# Side-chain changes in a minibinder for a Haloarculaceae NAD-binding protein

The target was an NAD-binding protein from Haloarculaceae, possibly a single domain of it.

Target sequence: MRLRQERLDGDSRDGAGEYVVLGGGRLGASIARRLRAAGHAVTLVDERQDATDLPGVCGDPSDRRVLARAGLSERSTVVVATRRDRRNLLVAQLVRTRFAVREVLVLVNTPDRRDLVAETGHEPVCVTSVVSEAVTERLDGLSTDRERAG

Starting binder: NNKKKKKKKITREKAEKLVKKMKEVFIDEGGDEEFKKELKLSFELMIEYMKNKYDPESIEILKEIKEKLLK

Predicted structure:
């Protein structure tokens, strides 16, 4: 599985992988739905998984017994999406060390912690930076529109 | 066997920075007694993972710094 070279454009289903999304509530469920809609096999592990229409395991993703039911393997790609950076670090470390997962993408809620996640061997996605960039780009578009109107 | 795979080295300064940054994440997110257990587990897991990638001297440096900073 070559995650870094695959695009998430959703045009091709060749190389569809097995994804496991750990935690995140509504954000985690949204990630899982998008991956499923793109043709991937997806498992959601979350304390409220059973309140969703997604397949998975209902439970705390930091619990080894819950993770053992998630079908994790070295072929899995794991997304760790809980609301707390410390929990995300623990869960990422647990799945890599005890479940042999090689591809772990970790949501980082505090930008200063992006380097720490990368230095400990995980791929960070900084939620604050992604949202900040998206909002700023939208606002720049509005400013440009106002100048044209004037 | 392992001669084909270069094991990384970590300097003491980089190891101290890494360990301190991890501790700060756990302190910043609160929890007095819970954070101590989680932080200890996090370091144990990190060191276990790094044993496959770093030379033994680097691992011992990390363990030493962990012990000092978790007091």
């Amino acid at each position: 599985m070559r995650l870094r070279q695959e695009r998430l454009d959703g045009d091709s289903r060749d190389g569809a992988g097995e994804y496991v999304v750990l935690g995140g509530g509504r954000l985690g469920a949204s990630i899982a739905r998008r991956l499923r809609a793109a043709g991937h096999a997806v498992t959601l592990v979350d304390e409220r998984q059973d309140a969703t229409d997604l397949p998975g395991v209902c439970g705390d993703p930091s619990d080894r017994r819950v993770l053992a039911r998630a079908g994790l393997s070295e072929r899995s790609t794991v997304v760790v999406a809980t609301r707390r950076d410390r929990r995300n670090l623990l869960v990422a470390q647990l799945v890599r060390t005890r479940f042999a997962v090689r591809e772990v993408l970790v949501l980082v809620n505090t930008p200063d912690r992006r380097d720490l996640v990368a230095e400990t061997g995980h791929e960070p996605v900084c939620v604050t930076s992604v949202v900040s960039e998206a909002v700023t780009e939208r606002l720049d578009g509005l400013s440009t529109d106002r100048e044209r109107a004037g | 066997n392992n001669k084909k795979k270069k094991k990384k080295k970590i300097t003491r300064e980089k190891a101290e920075k890494l360990v301190k940054k991890m501790k700060e994440v756990f302190i910043d997110e609160g929890g007095d007694e819970e954070f101590k257990k989680e932080l200890k587990l996090s370091f144990e897991l990190m060191i276990e993972y790094m044993k496959n990638k770093y030379d033994p001297e680097s691992i011992e440096i990390l363990k030493e710094i962990k012990e000092k900073l978790l007091k």

All structures and effects on binding described here were computed, not measured, and are best read as informed guesses.

## The middle of binder helix 2

The first mutant changed the binder's Ser42 to Asn and was predicted to perform on par with the running best, the starting design. Serine had hydrogen-bonded to the target's Gln93. Asparagine, also small and polar, still bonded to it and touched the target's Leu89 and Leu90 as well. The added contact brought no clear benefit, so Ser42 stayed.

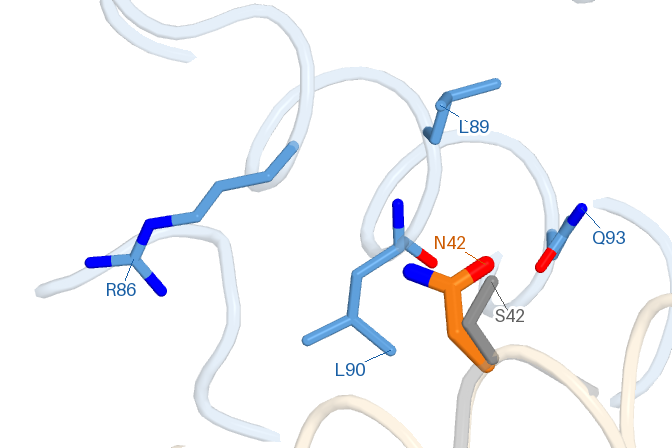
Ser42 to Asn near the target's Leu89, Leu90 and Gln93, with the old side chain gray, the new one orange and target residues blue. The close-ups each come from a single predicted structure, whose polar contacts are dashed; only those that persist from model to model count as bonds in the text.

Predicted affinity after Glu38 to Ile stood below that of the running best. Glutamate had formed a salt bridge with the target's Arg86 and rested against its Leu90. The mutant could not be placed reliably on the target, plausibly because isoleucine offers arginine no opposite charge.

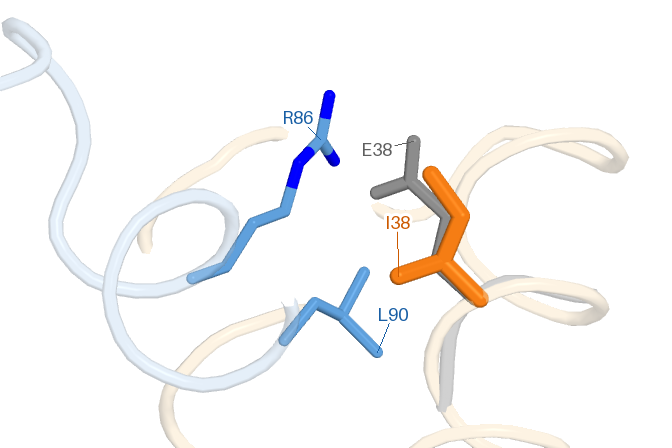
Glu38 to Ile, laid onto the earlier design's pose, near the target's Arg86 and Leu90.

The mutant combining Ser42 to Glu with Glu48 to Arg was predicted to bind worse, and its pose was uncertain. Glu48 had lain against the target's Thr97 and paired with its Arg98, which an arginine might repel. A charged side chain at 42 may also have suited the target's Gln93 less well than serine.

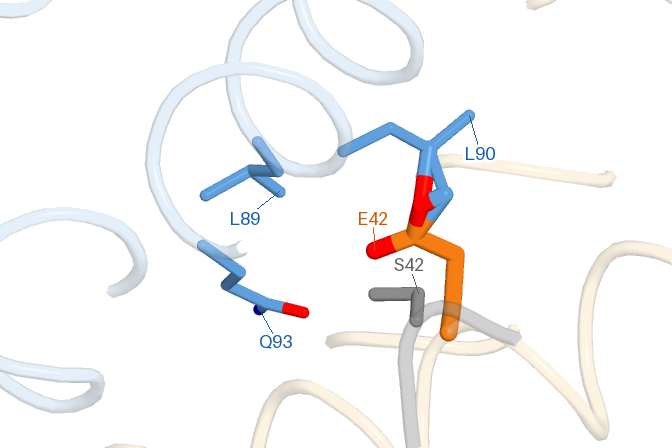
Ser42 to Glu near the target's Leu89, Leu90 and Gln93.

I'd call Ser42 to Arg with Glu48 to Asp a loser for predicted binding. Again, no dependable pose emerged. Aspartate kept the negative charge but might have been too short to reach the target's Arg98, while arginine put bulk and positive charge near the target's Arg86. Either change could have been responsible.

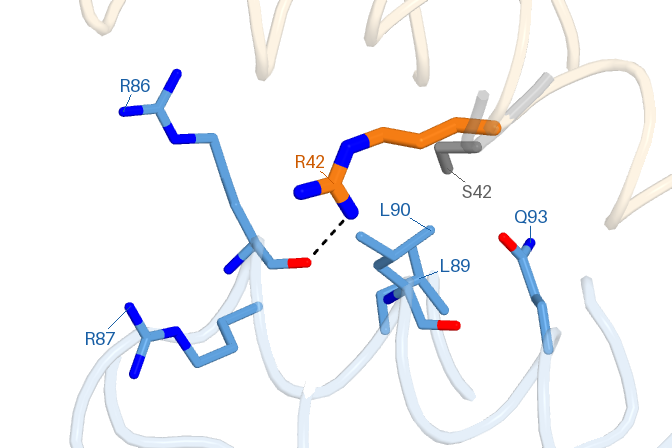
Ser42 to Arg near the target's Arg86, Arg87, Leu90 and Gln93.

## Contacts along binder helices 1 and 2

Against the target, the mutant with Glu29 to Gln and Leu45 to Gln was predicted to perform worse than the running best. Glu29 had accepted hydrogen bonds from the backbone of the target's Asp85 and Arg86 and formed a salt bridge with its Arg113. Leu45 had nestled against the target's Gln93, Leu94, Thr97 and Arg98. With both a charge and a hydrophobic contact surface removed, the model found no convincing arrangement.

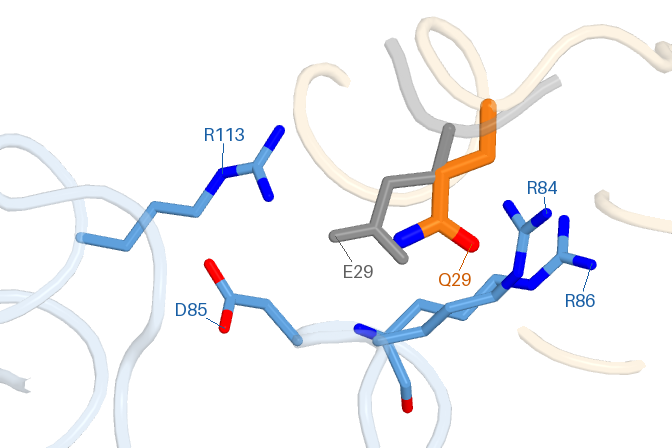
Glu29 to Gln, laid onto the earlier design's pose, near the target's Arg84, Asp85, Arg86 and Arg113.

After Leu45 to Ser alone, computed affinity fell below that of the running best, and the pose was again unsettled. This isolated position 45: a small polar side chain probably could not cover the target's Leu94 and its neighbors as leucine had.

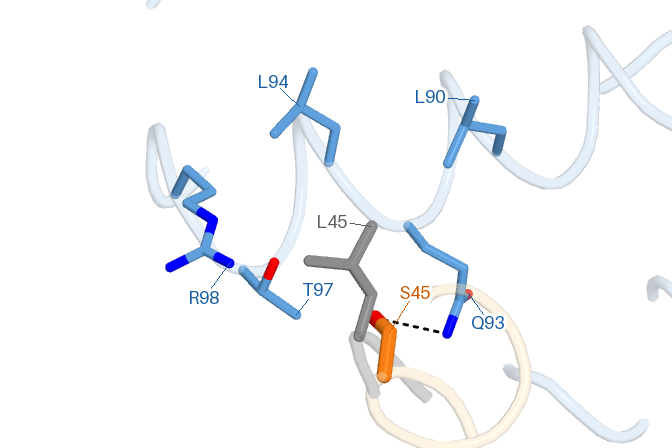
Leu45 to Ser near the target's Gln93, Leu94, Thr97 and Arg98.

The mutant with Lys21 to Arg and Met46 to Gln was predicted to bind better and became the running best. Both old side chains had only grazed the target. Arg21 hydrogen-bonded to the backbone of the target's Asp112 and lay against its Leu116. Gln46, whose amide can both donate and accept hydrogen bonds, engaged the target's Gln93 and the backbone of its Thr120. Turning loose contacts into specific ones probably helped, though neither change was tested alone.

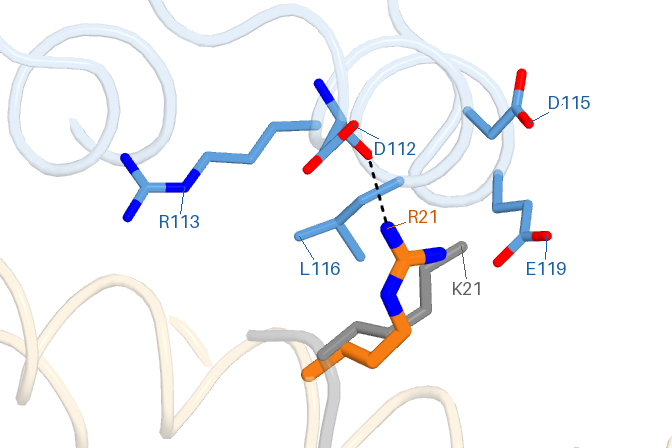
Lys21 to Arg near the target's Asp112, Asp115, Leu116 and Glu119.

Leu45 to Ala with Glu48 to Gln came out a loser for predicted binding. Alanine still touched the target's Gln93 but no longer reached its Leu94 or Arg98. Neutral Gln48 leaned on the target's Thr97 without the salt bridge to Arg98, and the binder's Leu41 lost contact with the target's Leu90. Helix 2 seemed to have loosened its hold.

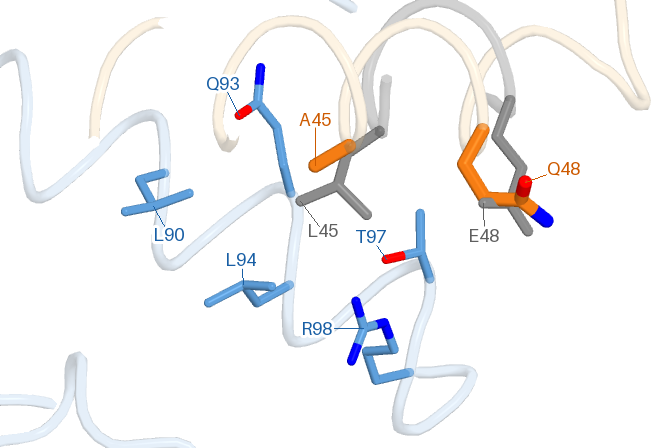
Leu45 to Ala and Glu48 to Gln near the target's Gln93, Leu94, Thr97 and Arg98.

The Asp28 to Gln mutant performed on par with the running best in the prediction and was not kept. A salt bridge to the target's Arg113 became a hydrogen bond to the same residue. A polar partner apparently sufficed here, perhaps because the binder's Glu29 supplied a negative charge nearby.

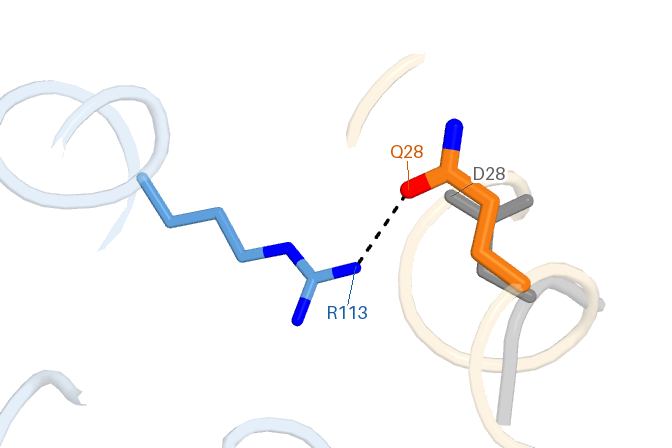
Asp28 to Gln beside the target's Arg113.

Expected affinity after Phe26 to Gln and Tyr49 to Lys stood far below that of the running best, with no trustworthy pose. Phe26 had lain against the target's Arg86. Tyr49 had rested on the target's Arg96 and hydrogen-bonded to the backbone of its Gly121. Aromatic rings pair well with arginine, and this mutant removed both rings while adding a positive charge near Arg96.

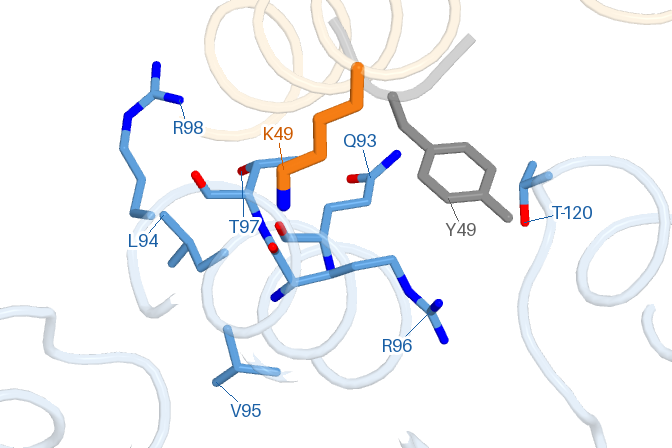
Tyr49 to Lys, laid onto the earlier design's pose, near the target's Arg96, Thr97 and Thr120.

## Positions in and around the contact face

The Phe43 to Leu mutant was predicted to bind better and took over as the running best. Neither side chain made lasting contact with the target, so the contacts did not explain the gain. An effect on the binder's own packing was one possibility.

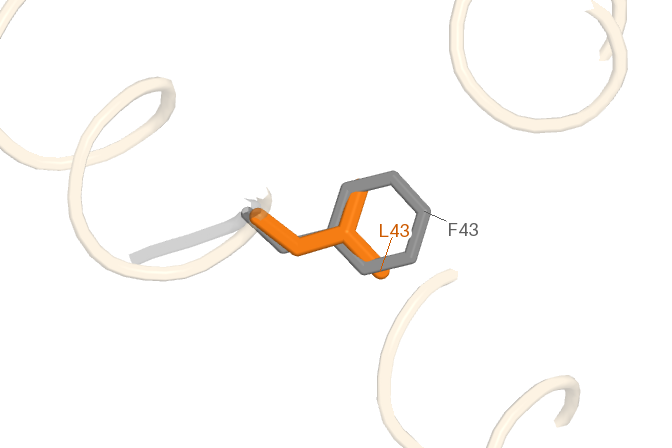
Phe43 to Leu, with no target residue close enough to be drawn.

I'd call Glu29 to Ala with Leu41 to Tyr a heavy loser for predicted binding. Alanine only brushed the target's Arg86, giving up glutamate's backbone hydrogen bonds and its salt bridge to the target's Arg113. Tyr41 touched the target's Leu90, as leucine had, while the binder's Val25 and Glu38 lost some packing. New contacts from the binder's Tyr49 did not compensate. Losing Glu29 was the likelier cause, though the bulkier tyrosine could have contributed.

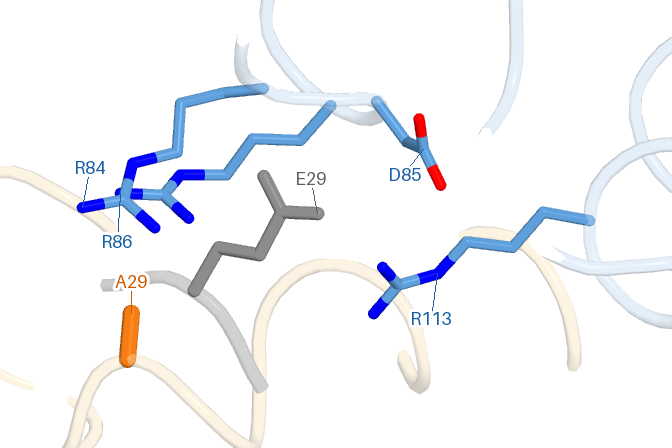
Glu29 to Ala near the target's Arg84, Asp85, Arg86 and Arg113.

The mutant with Leu18 to Ile and Pro56 to Ser was modelled as outperforming the running best and replaced it. Like leucine, Ile18 only skimmed the target's Leu116, Glu119 and Thr120, and position 56 in helix 3 had no stable target contact before or after. Elsewhere, the binder's Met22 reached the target's Leu89, while its Gln46 and Tyr49 gained hydrogen bonds to the target's His122 and Gly121, respectively. The benefit may therefore have come indirectly, through a small shift in fit.

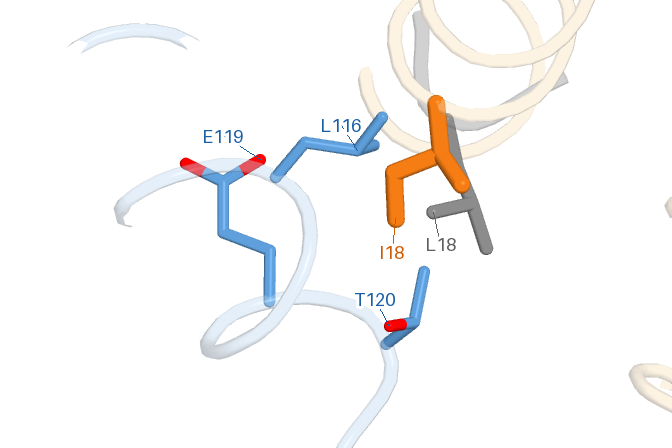
Leu18 to Ile near the target's Leu116, Glu119 and Thr120.

Predicted affinity after Phe26 to Leu stood far below that of the running best. Leucine still touched the target's Arg86, although the binder's Glu29 lost a salt bridge to that residue. Together with the earlier glutamine mutant, this suggested that the flat aromatic ring mattered, either against the arginine or in supporting the binder's own fold.

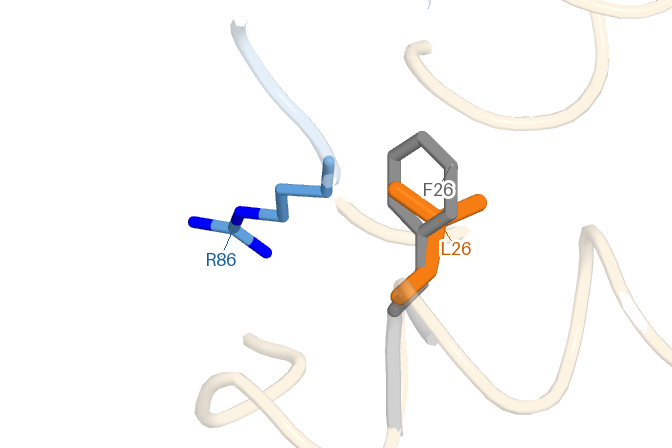
Phe26 to Leu beside the target's Arg86.

## The edge near the target's Arg96 and Thr120

The mutant with Glu34 to Asn and Met50 to Phe was predicted to bind better and became the running best. Position 34 had no persistent target contact in either form. Phe50 reached the target's Thr120, which methionine had not held, and the binder's Gln46 settled against the target's Gln93. The ring may have extended the interface, though its effect was not isolated. The binder's Met22 lost the target's Leu89, and its Glu29 lost the salt bridge to Arg86, so that bridge alone was unlikely to explain the Phe26 result.

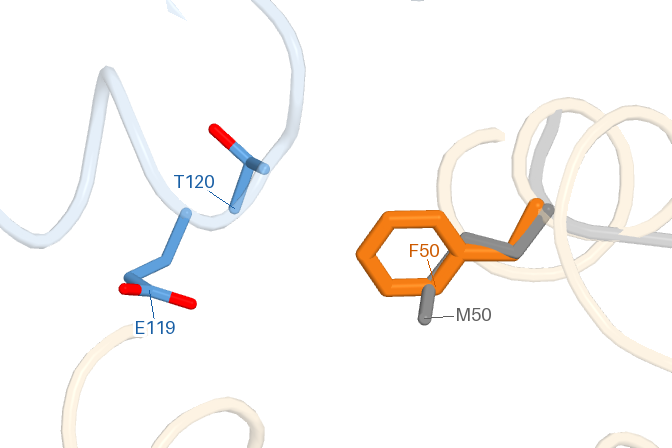
Met50 to Phe near the target's Glu119 and Thr120.

Glu48 to Arg with Tyr49 to Glu was a loser for predicted binding. Arg48 still touched the target's Thr97 but brought positive charge close to its Arg98. Glu49 formed a salt bridge with the target's Arg96 and a hydrogen bond with its His122, but gave up tyrosine's packing against Gly121 and His122. Repulsion, loss of the ring, or both presumably outweighed the new salt bridge.

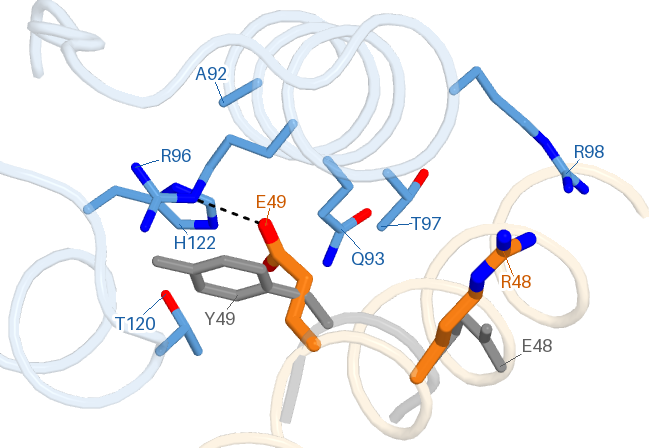
Glu48 to Arg and Tyr49 to Glu near the target's Arg96, Thr97, Arg98 and His122.

## The interface as a whole

The best design overall carried Leu18 to Ile, Lys21 to Arg, Glu34 to Asn, Phe43 to Leu, Met46 to Gln, Met50 to Phe and Pro56 to Ser. It was predicted to bind far better than the starting design, with a confidently modelled interface.

Final binder: NNKKKKKKKITREKAEKIVKRMKEVFIDEGGDENFKKELKLSLELQIEYFKNKYDSESIEILKEIKEKLLK

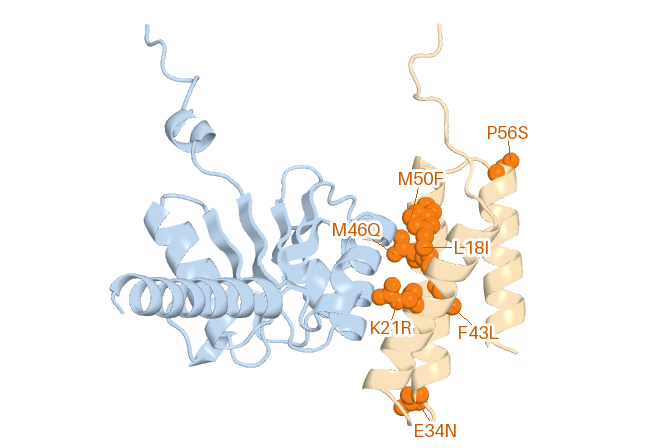
The final complex, with the target pale blue, the binder pale orange and side chains that differ from the start as orange spheres.

Around the target's Arg86 and Arg113, the predictions favored an aromatic ring at binder position 26 and glutamates at 29 and 38. Along the target's helix bearing Gln93 and Leu94, they favored a full-sized hydrophobic side chain at 45 and a small, neutral, polar one at 42. Position 28 accepted either aspartate or glutamine.

At the edges, the favored set was Arg21 by the target's Asp112, Gln46 and Phe50 by its Thr120, and Tyr49 and Glu48 by its Arg96 and Thr97, though all of these were tested only in paired changes. The predictions argued against shrinking Leu45, replacing the ring of Phe26, removing the acidic partners of Arg86 and Arg113, or adding positive charge opposite the target's Arg96 and Arg98.